Nanobody replacements against a Bacteroidales DUF4325 protein

The target is a DUF4325 domain-containing protein from Bacteroidales.

Target sequence: MQTLLLADLIGTELQSRTEAKRILTYISSSTYEKDIVIDFQGVMFISRSFADEFCEITEQHKLTHTIDVINKNEYVETVLDIVLRNRYQPKNVPDTGETKTFRDMDSLSEFLLTI

Starting nanobody, numbered sequentially along the chain: QVQLQESGGGLVMTGGSLRLSCAVSGRTSIIDAMAWFRQAPGKEREFVSGMRWDTGRTYSADSVKDRFTISRDKTKNTVYLQMNSLKPEDTAVYYCAALLSPGSSNVYAADKYLYWGQGTQVTVSS

Here is the predicted structure of the unmutated complex.
């Protein structure tokens, strides 16, 4: 099991796809470990660009590695949840009907994107 | 996309057992955890039991942890819920749900699960 402490390896504020892609470097250079823990301890901020690339990286490597992500603070968790929902949310938004409801996450996500 | 289809529900007597199945298909590489939820008439959907997809670590609600067991068959992409010692209060529609990678620390919250099956009815009679 290998732990990647992002605050030490990259930084406490993670802002770009380039910074996210550095995670690939550490995973690729760790040819002996299939069990990877990505530790967000000390990470205070992530951008949407970082989060989007991070989701892409974890998806790409889950077939060849066991990847666990731990110690996200509330802000980081919220950003990842927004990005993840935008990437993978099922398209079941009602058509242009008169009544709007925010009972499901698809409708809420679409509403947030329009403001 | 991930598709989930439950099966194995039905009518069973108090004290009986059922095994629910959830067939998982599509892009399973994006799954972080699978869970069973249930909803009785007039009640909110509640967490029953869940499993981290990669590690196989399980979590169960206290009310069922000694009676219900979640398991999986990786070769068939199928998740099971073995329900033993069933009680009338276990009567509900049971749903399987998928939590997507990179996941959430709150695996008990239904609003964190993006993909859901259509549900299977379990009825426990006396």
């Amino acid at each position: 099991m290998q732990t990647l402490l992002l605050a030490d390896l990259i930084g406490t504020e993670l802002q770009s796809r380039t910074e996210a892609k550095r995670i690939l470097t550490y995973i690729s250079s760790s040819t002996y470990e299939k069990d990877i823990v990505i530790d967000f301890q000390g990470v205070m901020f992530i951008s949407r660009s970082f989060a989007d690339e991070f989701c892409e990286i974890t998806e790409q490597h889950k077939l060849t590695h066991t990847i666990d992500v731990i110690n996200k603070n509330e802000y980081v968790e919220t950003v990842l949840d927004i990005v993840l929902r935008n990437r993978y949310q099922p398209k079941n938004v009602p058509d242009t009907g008169e009544t709007k409801t925010f009972r499901d996450m698809d409708s809420l996500s679409e509403f947030l994107l329009t403001i | 996309q991930v598709q989930l289809q439950e099966s194995g529900g039905g009518l069973v007597m108090t004290g009986g057992s059922l095994r629910l199945s959830c067939a998982v298909s599509g892009r399973t590489s994006i799954i972080d955890a699978m869970a069973w939820f249930r909803q009785a008439p007039g009640k909110e959907r509640e967490f029953v039991s869940g499993m981290r997809w990669d590690t196989g670590r399980t979590y169960s609600a206290d009310s069922v942890k000694d009676r219900f067991t979640i398991s999986r068959d990786k070769t068939k992409n199928t998740v099971y819920l073995q329900m033993n010692s069933l009680k009338p209060e276990d009567t509900a529609v049971y749903y399987c749900a998928a939590l997507l990678s990179p996941g959430s620390s709150n695996v008990y919250a239904a609003d964190k699960y993006l993909y859901w099956g259509q549900g299977t009815q379990v009825t426990v009679s006396s």

All structures and binding effects here are computed, and none has been tested experimentally.

1. R52Y/L114D is a poorer predicted binder than the starting sequence. The parent's CDR2 Arg52 forms a salt bridge with target Asp68, and its CDR3 Leu114 rests against target Leu84 and Arg85. The candidate has no reliable pose. Losing the charge pair or putting a carboxylate beside leucine could be responsible.

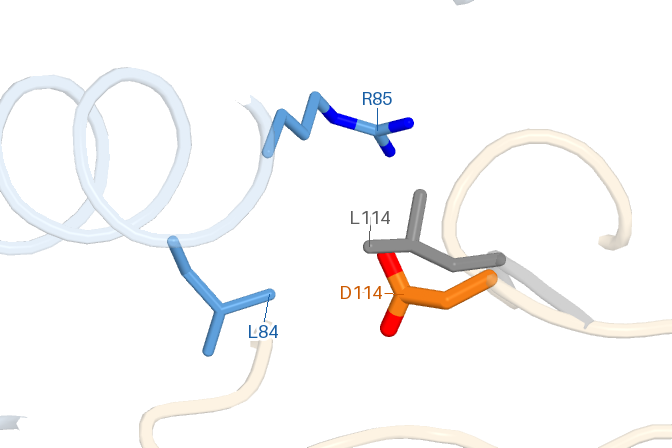
L114D overlaid on the parent pose near target Leu84 and Arg85, with the old side chain gray, the new one orange and target residues blue. Each close-up shows one of several predicted models, with close polar atoms joined by dashes; some don't hold up in repeat predictions, and the text doesn't count them.

2. With P102L/L114S, predicted affinity decreases. The parent's CDR3 Pro102 sits against a nonpolar target patch of Phe54, Cys55, Leu80 and Leu84. Leucine may lack the ring's fit and rigidity, while serine removes most of the packing surface at binder position 114. The new arrangement is uncertain.

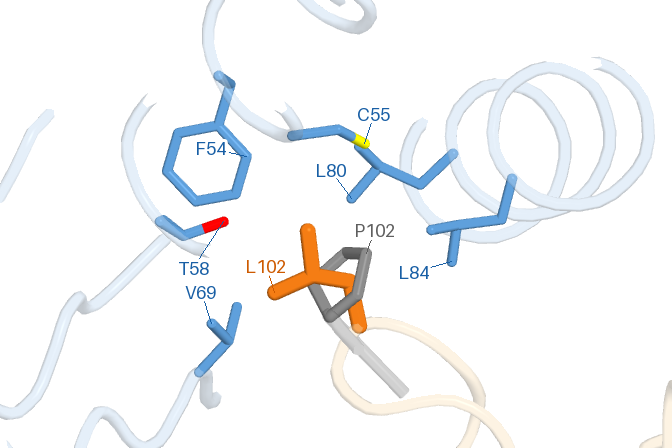
P102L with target Phe54, Cys55, Leu80 and Leu84.

3. S101F/D111N outperforms the parent sequence in silico and is carried forward. In CDR3, Ser101 meets only target Lys62, whereas Phe101 also reaches target Thr58, Ile67 and Val69. The pose shifts, bringing binder Pro102 against Val69 too. Binder Asn111 keeps aspartate's backbone hydrogen bond to target Arg85. Broader hydrophobic packing is a plausible explanation, though neither replacement is isolated.

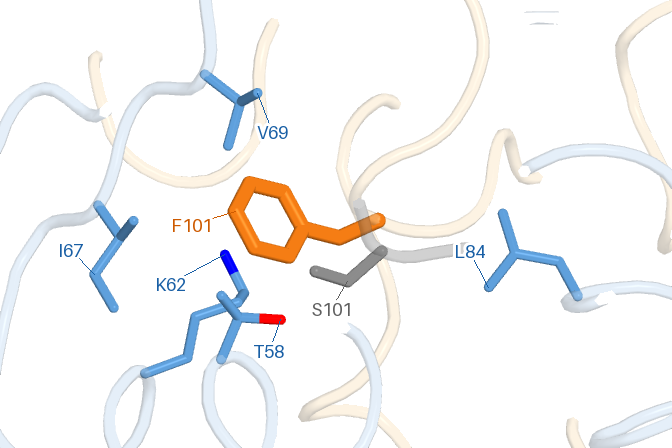
S101F with target Thr58, Lys62, Ile67 and Val69.

4. R52S/F101I/L114F underperforms in silico and yields no dependable pose. Binder Arg52 already lacks a steady contact in this parent. The cost may instead lie in removing the Phe101 ring or enlarging Leu114, which now lies against target Arg85 and Gln89 and makes a backbone hydrogen bond to the latter.

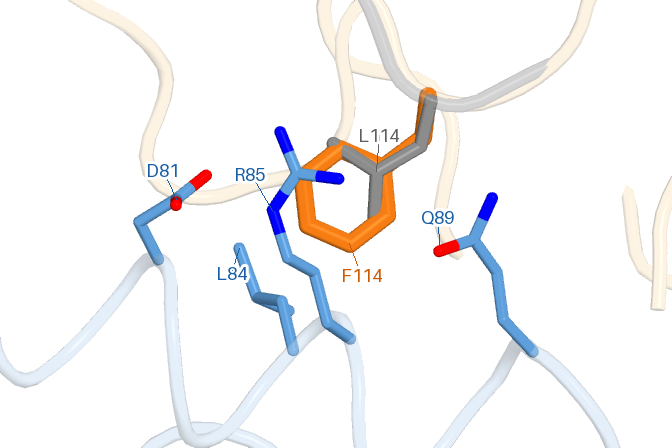
L114F overlaid on the parent pose near target Arg85 and Gln89.

5. Predicted affinity decreases sharply with I30P/I31K. In the parent's CDR1, Ile30 packs against target Glu59 and Tyr88, and Ile31 grazes target Lys62. Proline could distort the loop, and the added lysine could repel Lys62, but the candidate's placement is too uncertain to tell.

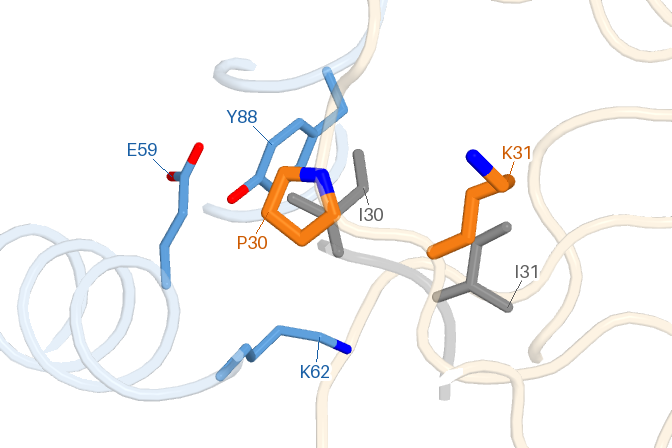
I30P/I31K with target Glu59, Lys62 and Tyr88.

6. F101E/L114Q is a poorer predicted binder. Both replacements make packing side chains in CDR3 polar, and no convincing complex emerges. Glutamate in particular seems ill suited to the surface around target Ile67 and Val69, where burying a charge would cost hydration.

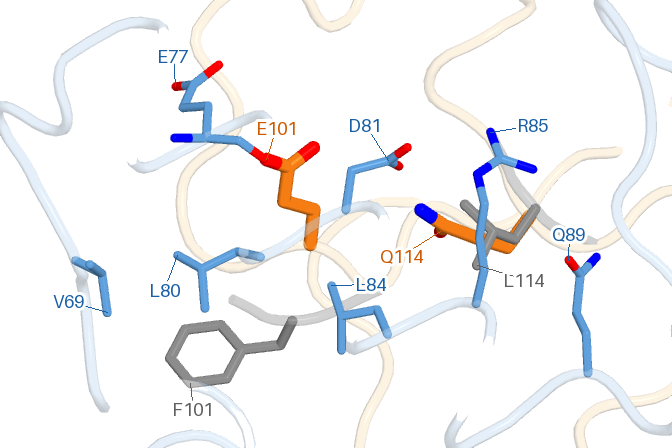
F101E/L114Q overlaid on the parent pose near target Val69, Leu84, Arg85 and Gln89.

7. S105D/A110W/Y115M underperforms by a wide margin in silico. In the parent's CDR3, Ser105 hydrogen-bonds to target Glu77, Ala110 has no stable contact, and Tyr115 bonds to the backbone of target Tyr88 while packing against Tyr88 and Gln89. The new pose is unresolved. Aspartate may repel Glu77, methionine lacks tyrosine's ring and hydroxyl, and tryptophan may crowd the loop.

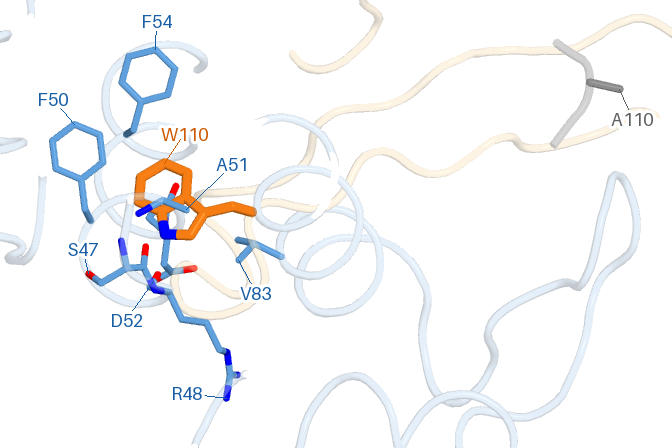
A110W overlaid on the parent pose near target Arg48, Phe50 and Phe54.

8. D54N/S105G leaves predicted affinity essentially unchanged, and the parent sequence stays. In CDR2, Asp54's salt bridge with target Lys62 gives way to Asn54 brushing target Thr66 and Ile67. As the pose shifts, binder positions 104 and 105 both lose their hydrogen bonds to target Glu77. These polar contacts appear dispensable here, perhaps because water can substitute for them.

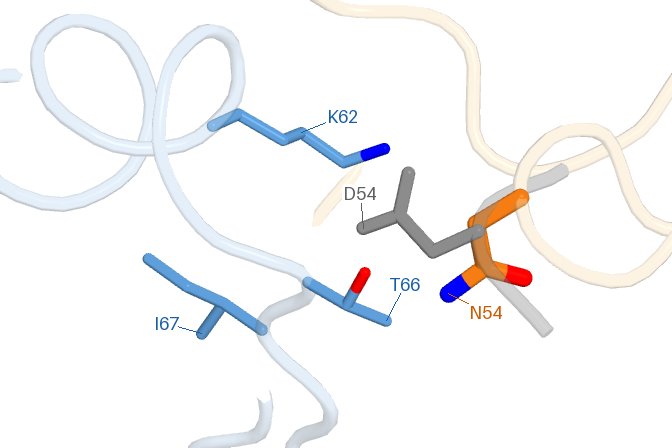
D54N with target Lys62, Thr66 and Ile67.

9. F101Q/P102V/Y115I is a much poorer predicted binder, with no well-defined pose. It removes the CDR3 rings that meet target Ile67 and Val69 (Phe101), Phe54 and Leu84 (Pro102), and Tyr88 (Tyr115). Valine and isoleucine remain nonpolar but may not reproduce the shapes they replace.

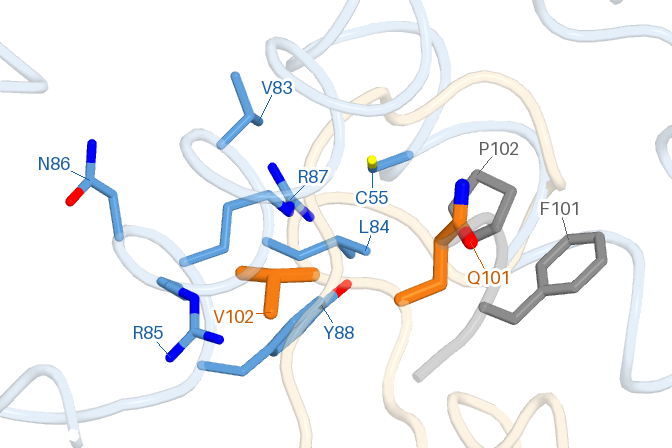
P102V/F101Q overlaid on the parent pose near target Cys55, Leu84 and Tyr88.

10. For G103D/S104D/N111Y, predicted affinity decreases steeply. The parent's Gly103 and Asn111 make backbone hydrogen bonds to target Lys72 and Arg85, respectively, and its Ser104 bonds to target Glu77. The candidate cannot be placed reliably. Added negative charge near Glu77 and the loss of glycine's flexibility are possible causes.

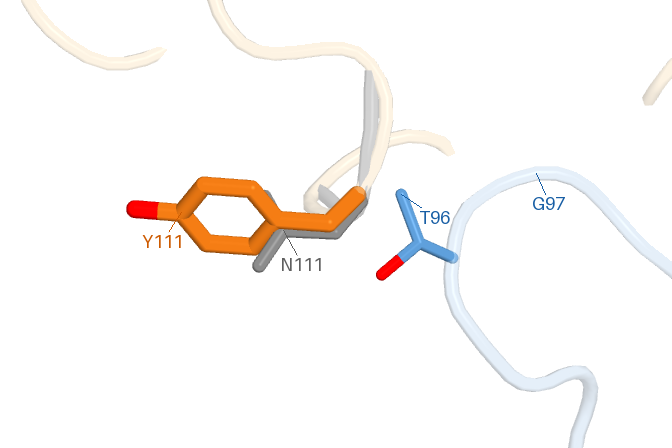
N111Y overlaid on the parent pose near target Thr96 and Gly97.

11. F101E/G103E/S104R underperforms the parent sequence in silico. Binder Arg104 could in principle pair with target Glu77, but no trustworthy pose supports this. Any benefit may be outweighed by losing the Phe101 packing and adding a side chain to Gly103, beside target Lys72.

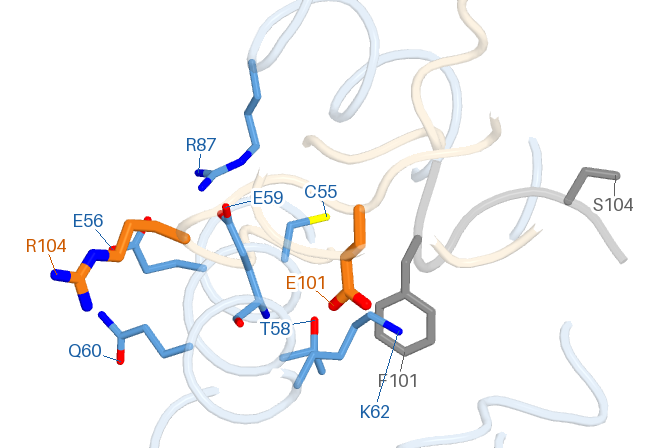
F101E/S104R overlaid on the parent pose near target Thr58, Glu59 and Lys62.

12. R27K/F101I/S104A is a better predicted binder and becomes the parent sequence. The pose shifts, and binder Ile101 settles against target Glu77, Asp81 and Leu84, away from phenylalanine's site. CDR1 Lys27 only skims target Glu59 and Tyr88, giving up arginine's salt bridge with Glu59 but also its proximity to the like-charged target Arg87. Binder Ala104 cannot make serine's bond to Glu77. Elsewhere, binder Ile31 and Pro102 gain backbone hydrogen bonds to target Lys62 and Lys72, respectively, and binder Leu114 reaches Tyr88. Binder Asp54 loses its salt bridge, and Pro102 leaves Leu84. Since F101I also appears in candidate 4, its value probably depends on the accompanying replacements.

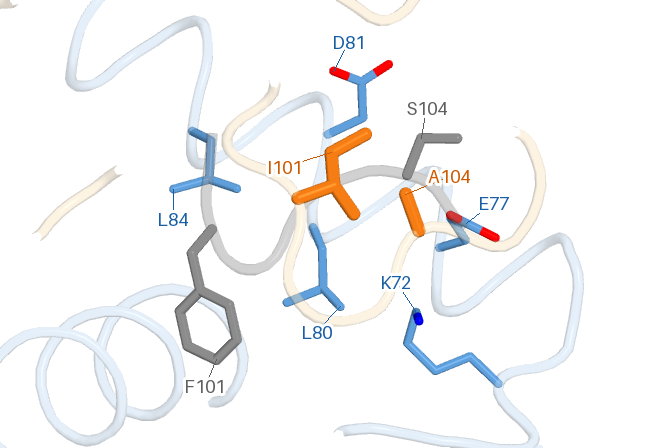
F101I/S104A near target Lys72, Glu77, Asp81 and Leu84, with the old binder overlaid on the new pose.

13. Predicted affinity increases with R52F/S105L/N111H, which is carried forward. Binder Leu105 gives up serine's side-chain hydrogen bond to target Glu77, keeps the backbone one, and packs against target Glu74 and Glu77, presumably along their methylene groups. Binder His111 preserves the backbone bond to target Arg85, and Phe52, like the arginine before it, has no lasting contact. The leucine packing is the likeliest contributor, but it is not tested alone.

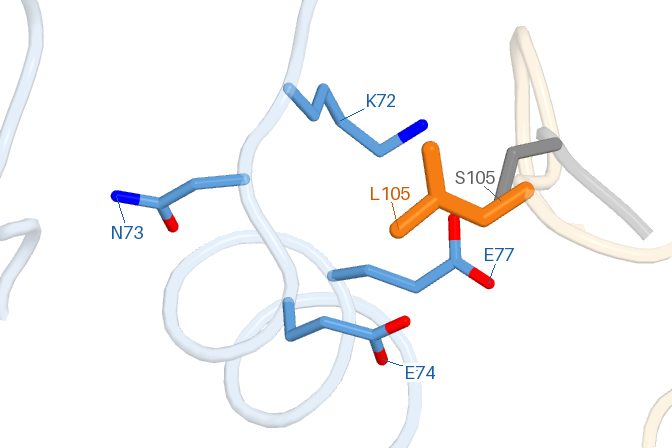
S105L with target Lys72, Asn73, Glu74 and Glu77.

14. L100P/I101L is a far poorer predicted binder and has no credible pose. The parent's Leu100 leans on target Tyr88, next to the Ile101 contact with target Leu84. Proline may bend this stretch of CDR3, and leucine branches differently from isoleucine, so either could spoil the fit.

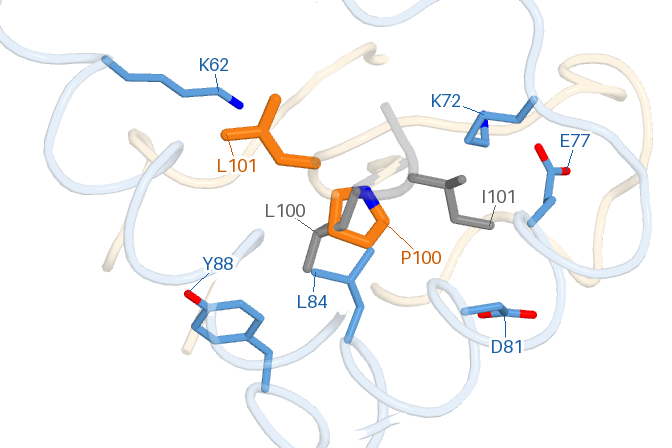
L100P/I101L overlaid on the parent pose near target Glu77, Asp81, Leu84 and Tyr88.

15. M34I/D54N underperforms heavily in silico, leaving the pose undetermined. The contacts do not explain this: the parent's CDR1 Met34 has no consistent target partner, and its Asp54 only grazes target Thr66. D54N is tolerated in candidate 8, so M34I may disturb the loop's support, although the parent sequences differ.

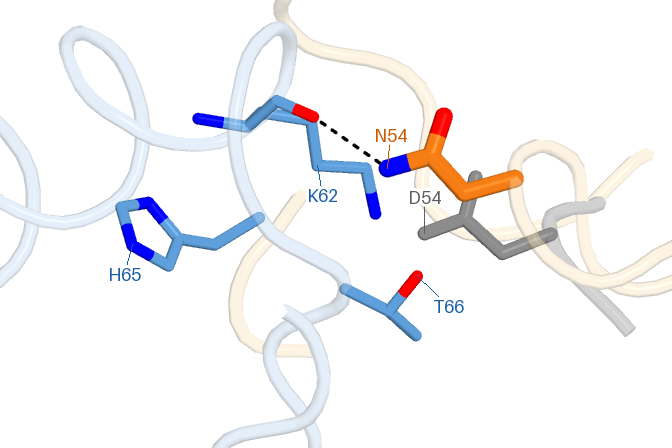
D54N with target Lys62, His65 and Thr66.

16. With P102G/G103E/Y115R, predicted affinity decreases greatly. The parent's Pro102 packs against target Val69 and joins Gly103 in backbone bonding to target Lys72, while its Tyr115 holds target Tyr88. No reliable pose remains. Replacing both proline and glycine probably reshapes the turn, and arginine may not reproduce tyrosine's fit.

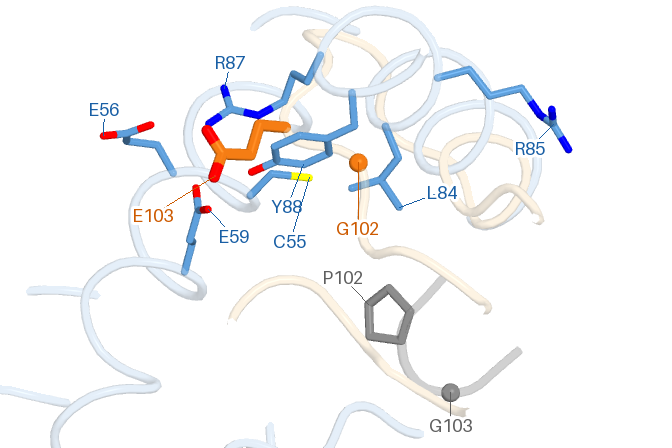
P102G/G103E overlaid on the parent pose near target Cys55, Glu59, Leu84 and Tyr88.

Candidate 13 is the best overall, a much better predicted binder than the start, with a moderately confident interface. Relative to the start, it carries R27K/R52F/S101I/S104A/S105L/D111H.

Final sequence: QVQLQESGGGLVMTGGSLRLSCAVSGKTSIIDAMAWFRQAPGKEREFVSGMFWDTGRTYSADSVKDRFTISRDKTKNTVYLQMNSLKPEDTAVYYCAALLIPGALNVYAAHKYLYWGQGTQVTVSS

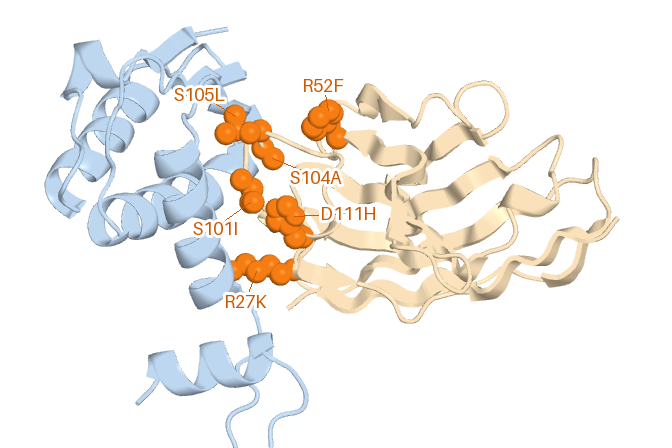
The final complex, with the target pale blue, the binder pale orange and side chains that differ from the start as orange spheres.

The predictions favor an interface carried mainly by CDR3, with nonpolar side chains even against charged parts of the target. Binder Ile101 covers target Glu77, Asp81 and Leu84, Leu105 covers Glu74 and Glu77, and Leu114 covers Arg85 and Gln89. Binder Ile30, Leu100 and Tyr115 gather around target Tyr88. The binder's Pro102 and Gly103 supply backbone bonds to target Lys72, and position 111 keeps its backbone bond to target Arg85 as aspartate, asparagine or histidine. In the final model, binder Lys27 and Lys112 form salt bridges with target Glu59 and Glu77, respectively.

The predictions disfavor glutamate or glutamine at binder position 101, acidic residues at 103 to 105, proline at 30 or 100, and replacing Pro102, Leu114 or Tyr115. Met34 may also be worth keeping despite its lack of contacts. Every candidate combines several replacements, so these preferences remain inferences about individual positions.